Fitting a nanobody to acyl-CoA-binding protein

A glutamate juts from the last helix of acyl-CoA-binding protein, with isoleucines about a turn away on either side. Its charged tip can accept hydrogen bonds, while its carbon stem offers a surface to lean on. This small eukaryotic protein was the target for a 126-residue nanobody, at a site spanning its first and last helices and its tail. Every structure and outcome here was computed, not measured.

The target: MSLQEKFDQAAANVKNLKALPTYAQLLNLYAHFKQATVGDADPANRPGLLDLKGKAKFDAWHKLAGTSKEDAQKAYIEIVEGLIASIGLKE

The starting nanobody: QVQLVESGGGLVQAGGSLRLSCAVSGRTDSIYVTGWFRQAPGKEREFVAGIFALSGSTYVADSAKGRFTISRDNAKNSVYLQMDSLKPEDTALYYCAAALWGSGRIRLSAKDFNYWGQGTQVTVSS

The predicted pose of the binder on its target:
């Protein structure tokens, strides 16, 4: 399987976790997913002061700037495998 | 094609330890997770432990948590199950199994695993 196909499988497996990840874990997943699919965050698109969730998500993504899409895909897969190992999967 | 050969089973007293080995060969680059299952007489195969090929992250079933450890040696293409504090309830035929990338959503159930070894018997006496 290609790296892209492995990435897609990892994204599907996140939905099969036994419990909801913590907020910090969800931000980490989001950031790597965006870096893997879009690339670097554009600072011009940072949400305004009143959108606290949007700012947190953007800022987590922006910290990954310079990471290639391929490296972000690999990191995303490894993050998901770690979550499966720590949280467990549904039956 | 993936081949799996288990070894290290045997008879052990309760409280004892045993180390199972699984030699993995063939298209090992296609493996997503290698794991251990066990089957007691009259029961379904149950997941014991697994190790992810890419990250090396491990997952141990609740019934074995704290007592069993899964590990690997990539140079030898081998996966190990270290079993400590063994109980009579651990008596079973132990299988090494591999799930491939692209098997769909992996739930770590027997249905998700594509390749199986022949099994190695572990018997824990009281």
């Amino acid at each position: 399987m290609s790296l892209q196909e492995k990435f897609d499988q990892a994204a599907a497996n996140v939905k099969n976790l036994k419990a909801l990840p913590t907020y910090a874990q969800l931000l980490n997943l989001y950031a790597h997913f965006k870096q893997a699919t879009v690339g670097d965050a554009d600072p011009a698109n940072r949400p305004g002061l009143l959108d606290l969730k949007g700012k947190a998500k953007f800022d987590a993504w922006h910290k990954l700037a310079g990471t290639s899409k391929e490296d972000a895909q690999k990191a995303y897969i490894e993050i998901v495998e770690g979550l499966i190992a720590s949280i467990g999967l549904k039956e | 094609q993936v081949q799996l050969v288990e070894s290290g089973g045997g008879l052990v007293q309760a409280g004892g330890s045993l180390r199972l080995s699984c030699a993995v060969s063939g298209r090992t680059d296609s493996i997503y997770v290698t794991g251990w299952f066990r089957q007691a007489p009259g029961k379904e195969r149950e997941f014991v432990a697994g190790i992810f090929a890419l990250s090396g992250s491990t997952y141990v079933a609740d019934s074995a948590k704290g007592r069993f450890t899964i590990s690997r040696d990539n140079a030898k293409n081998s996966v190990y199950l270290q079993m400590d504090s063994l109980k009579p309830e651990d008596t079973a035929l132990y299988y090494c199994a591999a799930a491939l990338w692209g098997s769909g959503r992996i739930r770590l159930s027997a249905k998700d695993f594509n390749y199986w070894g022949q099994g190695t018997q572990v018997t824990v006496s009281s």

Both chains are numbered sequentially, without an antibody numbering scheme. That glutamate is target E81, and the nanobody's CDR2 loop gathered around it with F52, L54, S55 and Y59. In CDR1, Y32 touched E81 and hydrogen-bonded to target N13. CDR3 reached the target's N-terminal end through W101 and its tail through R107 and L108. A script chose the changes, all in the nanobody, and each mutant was built on and compared with the incumbent, the best design so far.

The first mutant combined L54->G and Y59->N in CDR2. L54 had rested against target I77 and E78, and Y59 against A85 and G88. The calculation disfavored the pair and could not place the mutant reliably. Both changes removed nonpolar surface, a plausible cost, though their effects could not be separated.

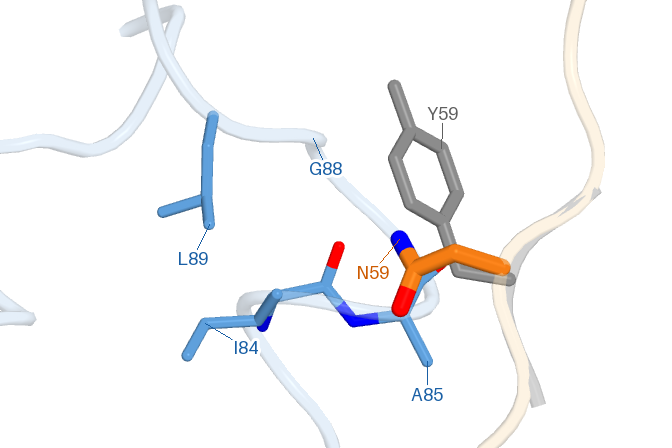
Y59->N on the earlier pose near target I84, A85, G88 and L89, with the old side chain gray, the new one orange and target residues blue. Dashes in these pictures mark polar contacts in a single prediction; only those that persist from model to model count as bonds in the text.

A110->V enlarged a CDR3 residue that had no consistent contact with the target. The ranking was essentially unchanged, and the starting design stayed the incumbent. Valine made no lasting contact either, so its extra carbons apparently had nothing to work on.

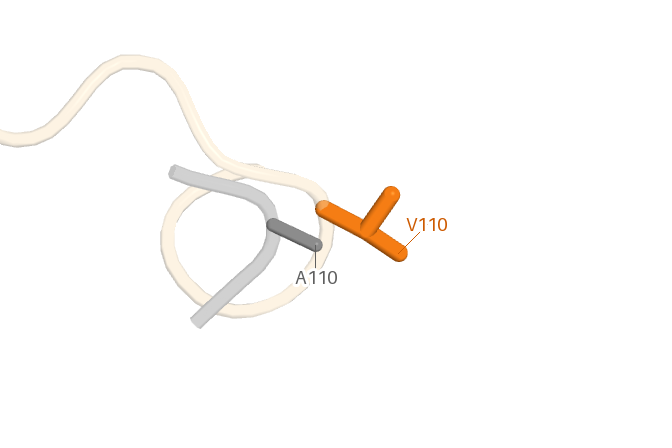
A110->V, with no target residue near enough to draw.

G102->E put an acidic side chain into CDR3, where glycine's backbone had hydrogen-bonded to target Q9. This mutant ranked lower. Its position on the target was uncertain, leaving it open whether the charge or the added bulk was responsible.

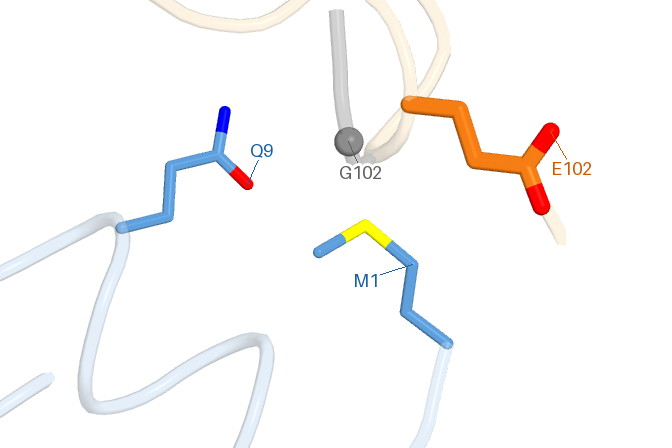
G102->E beside target M1 and Q9.

L54->A trimmed the leucine lying against target I77 and E78, this time with Y59 intact. It was disfavored, and no dependable complex emerged. A lone methyl group probably could not cover the helix surface that leucine had reached.

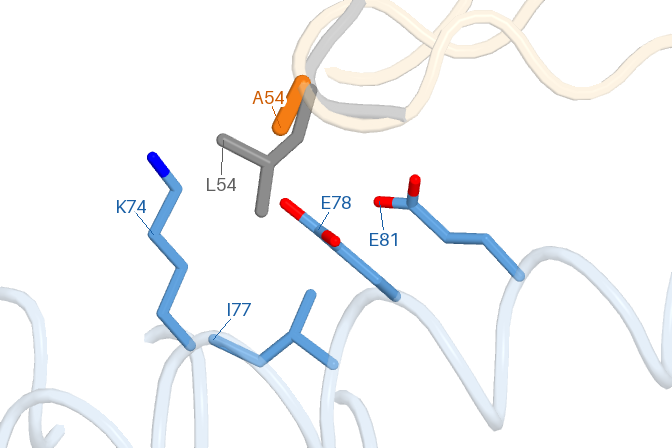
L54->A on the earlier pose, near target K74, I77, E78 and E81.

G102->R returned to the glycine bonded to target Q9. The calculation favored it, and it became the incumbent. The backbone hydrogen bond survived, so the position evidently had room for a long side chain. Set beside the glutamate result, this suggested a preference for positive over negative charge, although arginine showed no new contact to explain the gain.

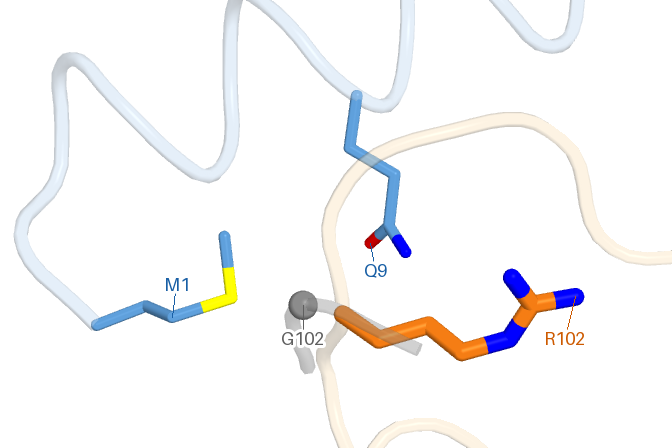
G102->R beside target M1 and Q9.

F52->L replaced the CDR2 ring that sat against target E81 and I84. The mutant ranked far lower and lacked a trustworthy binding pose. Leucine is also hydrophobic, so the position likely needed something more specific, such as phenylalanine's broad, flat face.

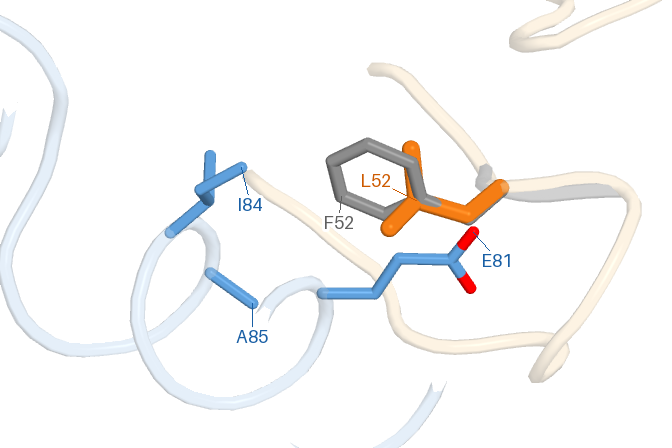
F52->L on the earlier pose, near target E81, I84 and A85.

F52->N came together with R105->N, exchanging that same ring on target E81 and I84 and a CDR3 arginine that touched target N16. The pair was strongly disfavored, with no convincing arrangement of the two proteins. Losing the ring might have been enough, given the leucine result, but the share owed to R105->N was unknown.

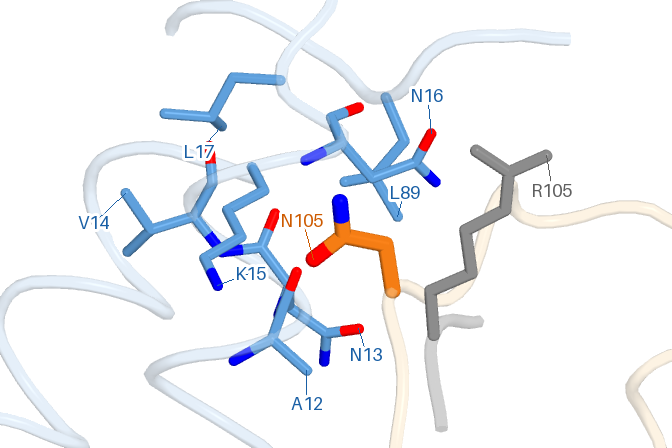
R105->N on the earlier pose, near target A12, N13, K15, N16 and L89.

L54->F set an aromatic ring where leucine had met target I77 and E78. It ranked higher and took over as incumbent, with R102 carried along. Phenylalanine kept those contacts and extended to target L3 and K74, bridging the first and last helices. Nanobody G104 also gained a backbone hydrogen bond to target Q9. The ring probably filled a patch of nonpolar side chains and carbon stems that leucine only partly covered and alanine would leave exposed.

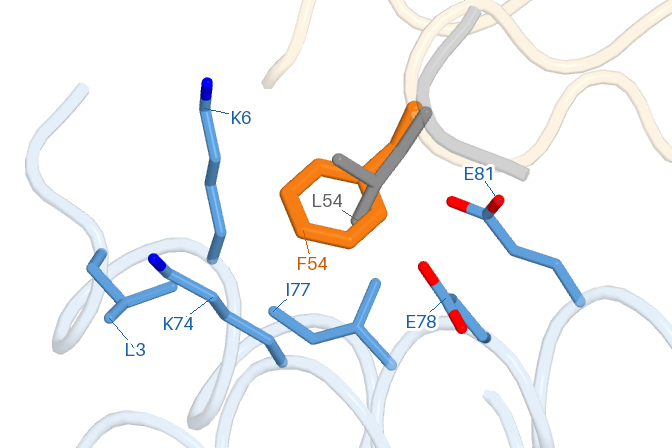
L54->F among target L3, K6, K74, I77, E78 and E81.

I106->G removed a CDR3 side chain that only grazed target N13, N16 and L89. The ranking fell sharply, and the model no longer settled on a reliable complex. Such light contacts hardly explained the drop. Isoleucine may have helped shape the loop, which glycine would make more flexible.

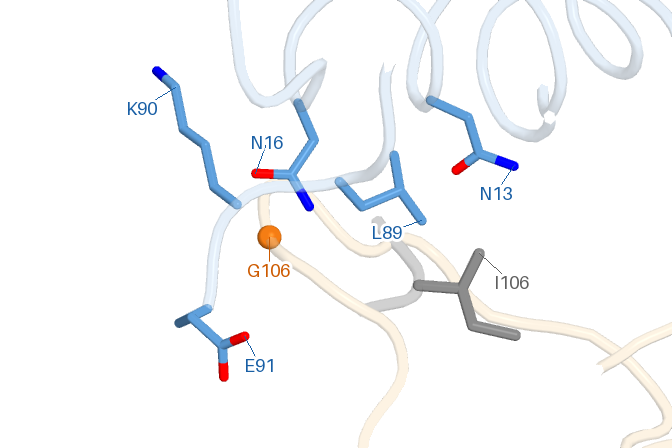
I106->G on the earlier pose, near target N13, N16, L89, K90 and E91.

The next mutant carried S55->N and R105->I. S55 had nestled against target E78 and E81, hydrogen-bonding to E81 through both backbone and side chain, while R105 touched target N16. The calculation disfavored this combination. N55 kept the backbone bond and added one to the backbone of E78, but lost the side-chain bond to E81. I105 lay against target A12 and N16. Elsewhere, F54 lost target L3, G104 lost its bond to Q9, and L108 left L89. The new contacts seemingly did not make up for these losses, though neither change could be blamed alone.

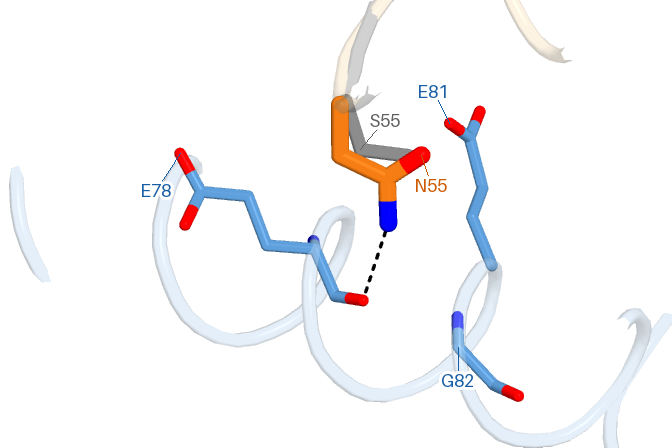
S55->N beside target E78, E81 and G82.

F52->Y added a hydroxyl to the ring resting on target E81 and I84. The mutant ranked much lower and could not be positioned with confidence. Aromatic character was therefore not enough. Together with the earlier replacements, this pointed to a snug site that suited phenylalanine's shape and had little room for a polar tip.

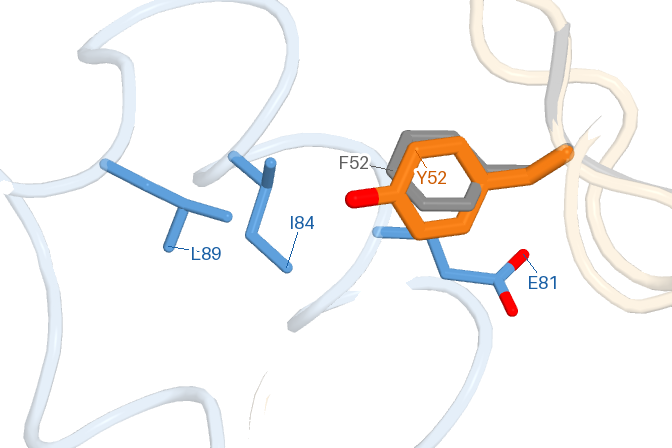
F52->Y on the earlier pose, near target E81, I84 and L89.

I106->G then appeared alongside F113->D, also in CDR3. I106 had brushed target N13, N16 and L89, and F113 had no persistent target contact. The pair was favored by the calculation, and both changes entered the incumbent. G106 lightly touched target I84 and L89, and D113 stayed off the target, but the interface shifted around them. R107 gained hydrogen bonds to the backbone of target I84 and A85, and F52 reached A85. In exchange, Y32 lost its bond to target N13, R105 left N16, and L108 left L89.

Backbone carbonyls at the C-terminal end of a helix often lack partners, which makes them a natural match for arginine. Perhaps the two changes let CDR3 rearrange to bring R107 there. Since I106->G alone had ranked far lower on the same incumbent, F113->D made the difference in that setting, but it was never tried by itself.

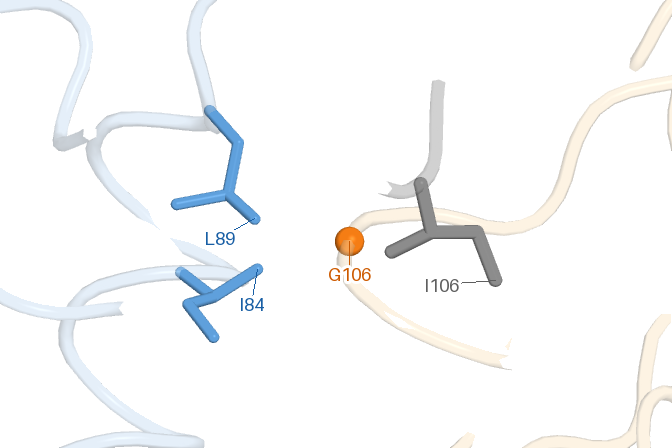
I106->G near target I84 and L89, with the old nanobody laid onto the new pose.

D29->P altered a CDR1 residue in marginal contact with target K6. It was heavily disfavored. Proline still skimmed K6, while F54 lost its contact with target L3. Proline's rigid backbone may have distorted CDR1, or a weak attraction between aspartate and lysine may have been lost. The contacts did not settle which.

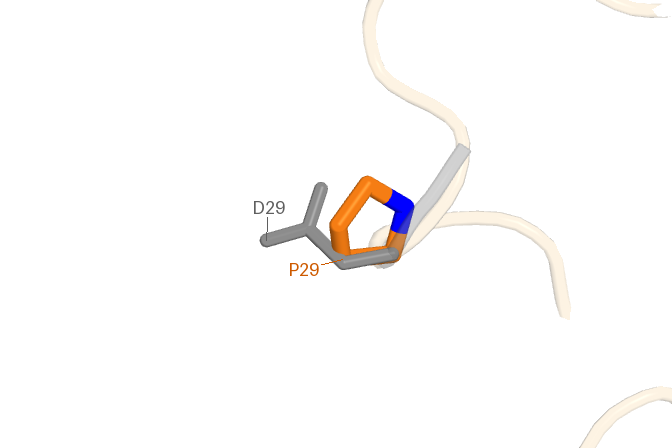
D29->P, with no target residue close enough to show.

V33->A shortened another CDR1 residue, one with no regular target contact. This mutant ranked below the incumbent. Alanine made no steady contact either, but R107 lost a contact with target G88. Valine may have been supporting the binding loops from within the nanobody.

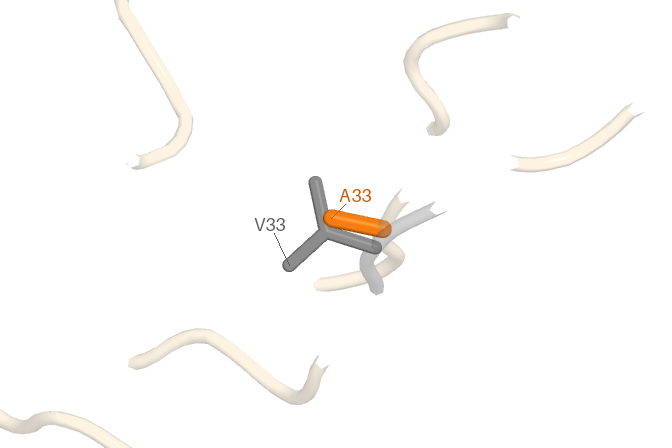
V33->A, with no target residue in drawing range.

F54->H exchanged the ring spanning target L3, K74, I77 and E78 for a smaller, more polar one. The calculation ranked it far lower and found no secure placement. As with the other variants at this position, the result fitted a need for a large nonpolar side chain, which ring shape alone could not satisfy.

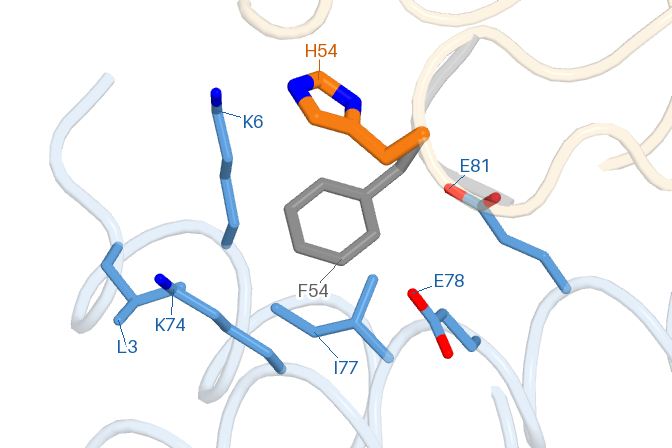
F54->H on the earlier pose, near target L3, K6, K74, I77, E78 and E81.

A99->K introduced a long, basic side chain at the base of CDR3, where alanine had no sustained target contact. It ranked higher and became the incumbent. Lysine did not engage the target directly, but R107 gained a contact with target I84. An indirect effect on the loop or on overall charge was plausible, though the contacts offered little explanation.

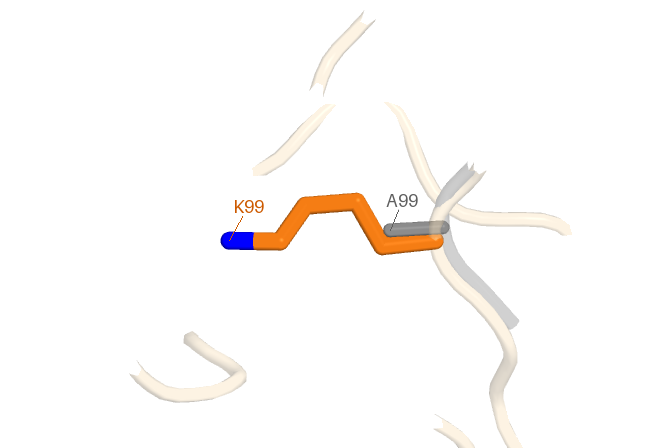
A99->K, with no target residue nearby to draw.

That mutant was the best design overall. It carried L54->F, A99->K, G102->R, I106->G and F113->D, ranked far above the start, and had a confidently predicted interface.

The final nanobody: QVQLVESGGGLVQAGGSLRLSCAVSGRTDSIYVTGWFRQAPGKEREFVAGIFAFSGSTYVADSAKGRFTISRDNAKNSVYLQMDSLKPEDTALYYCAAKLWRSGRGRLSAKDDNYWGQGTQVTVSS

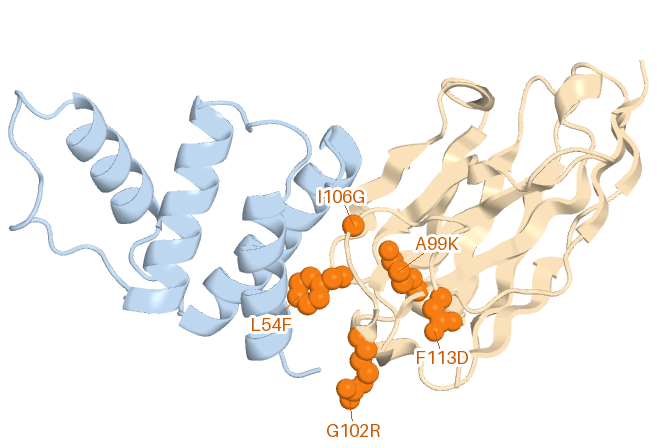
The final complex, with the target pale blue, the nanobody pale orange and the side chains that differ from the start as orange spheres.

Against this target, the predictions favor a binder that covers the last helix with nonpolar rings and supplies hydrogen bonds at E81 and the helix end. In CDR2, that means phenylalanine at 52 against target E81, I84 and A85, and phenylalanine at 54 across L3, K74, I77 and E78. Between the rings and Y59, which rests on target A85, a small S55 bonds to E81. In CDR3, W101 covers target M1, K6 and Q9, while R107 bonds to the backbone of I84, A85 and S86 and lies against I84 and G88. W101 and R107 were never varied, and S55 and Y59 only in pairs, so the case for them rests mainly on the modelled contacts.

Behind these contacts, the calculations prefer basic residues at nanobody positions 99 and 102, and favored glycine at 106 only together with aspartate at 113. They argue against smaller or more polar replacements for either phenylalanine, glutamate at 102, proline at 29 and alanine at 33, even though those last two positions hardly meet the target.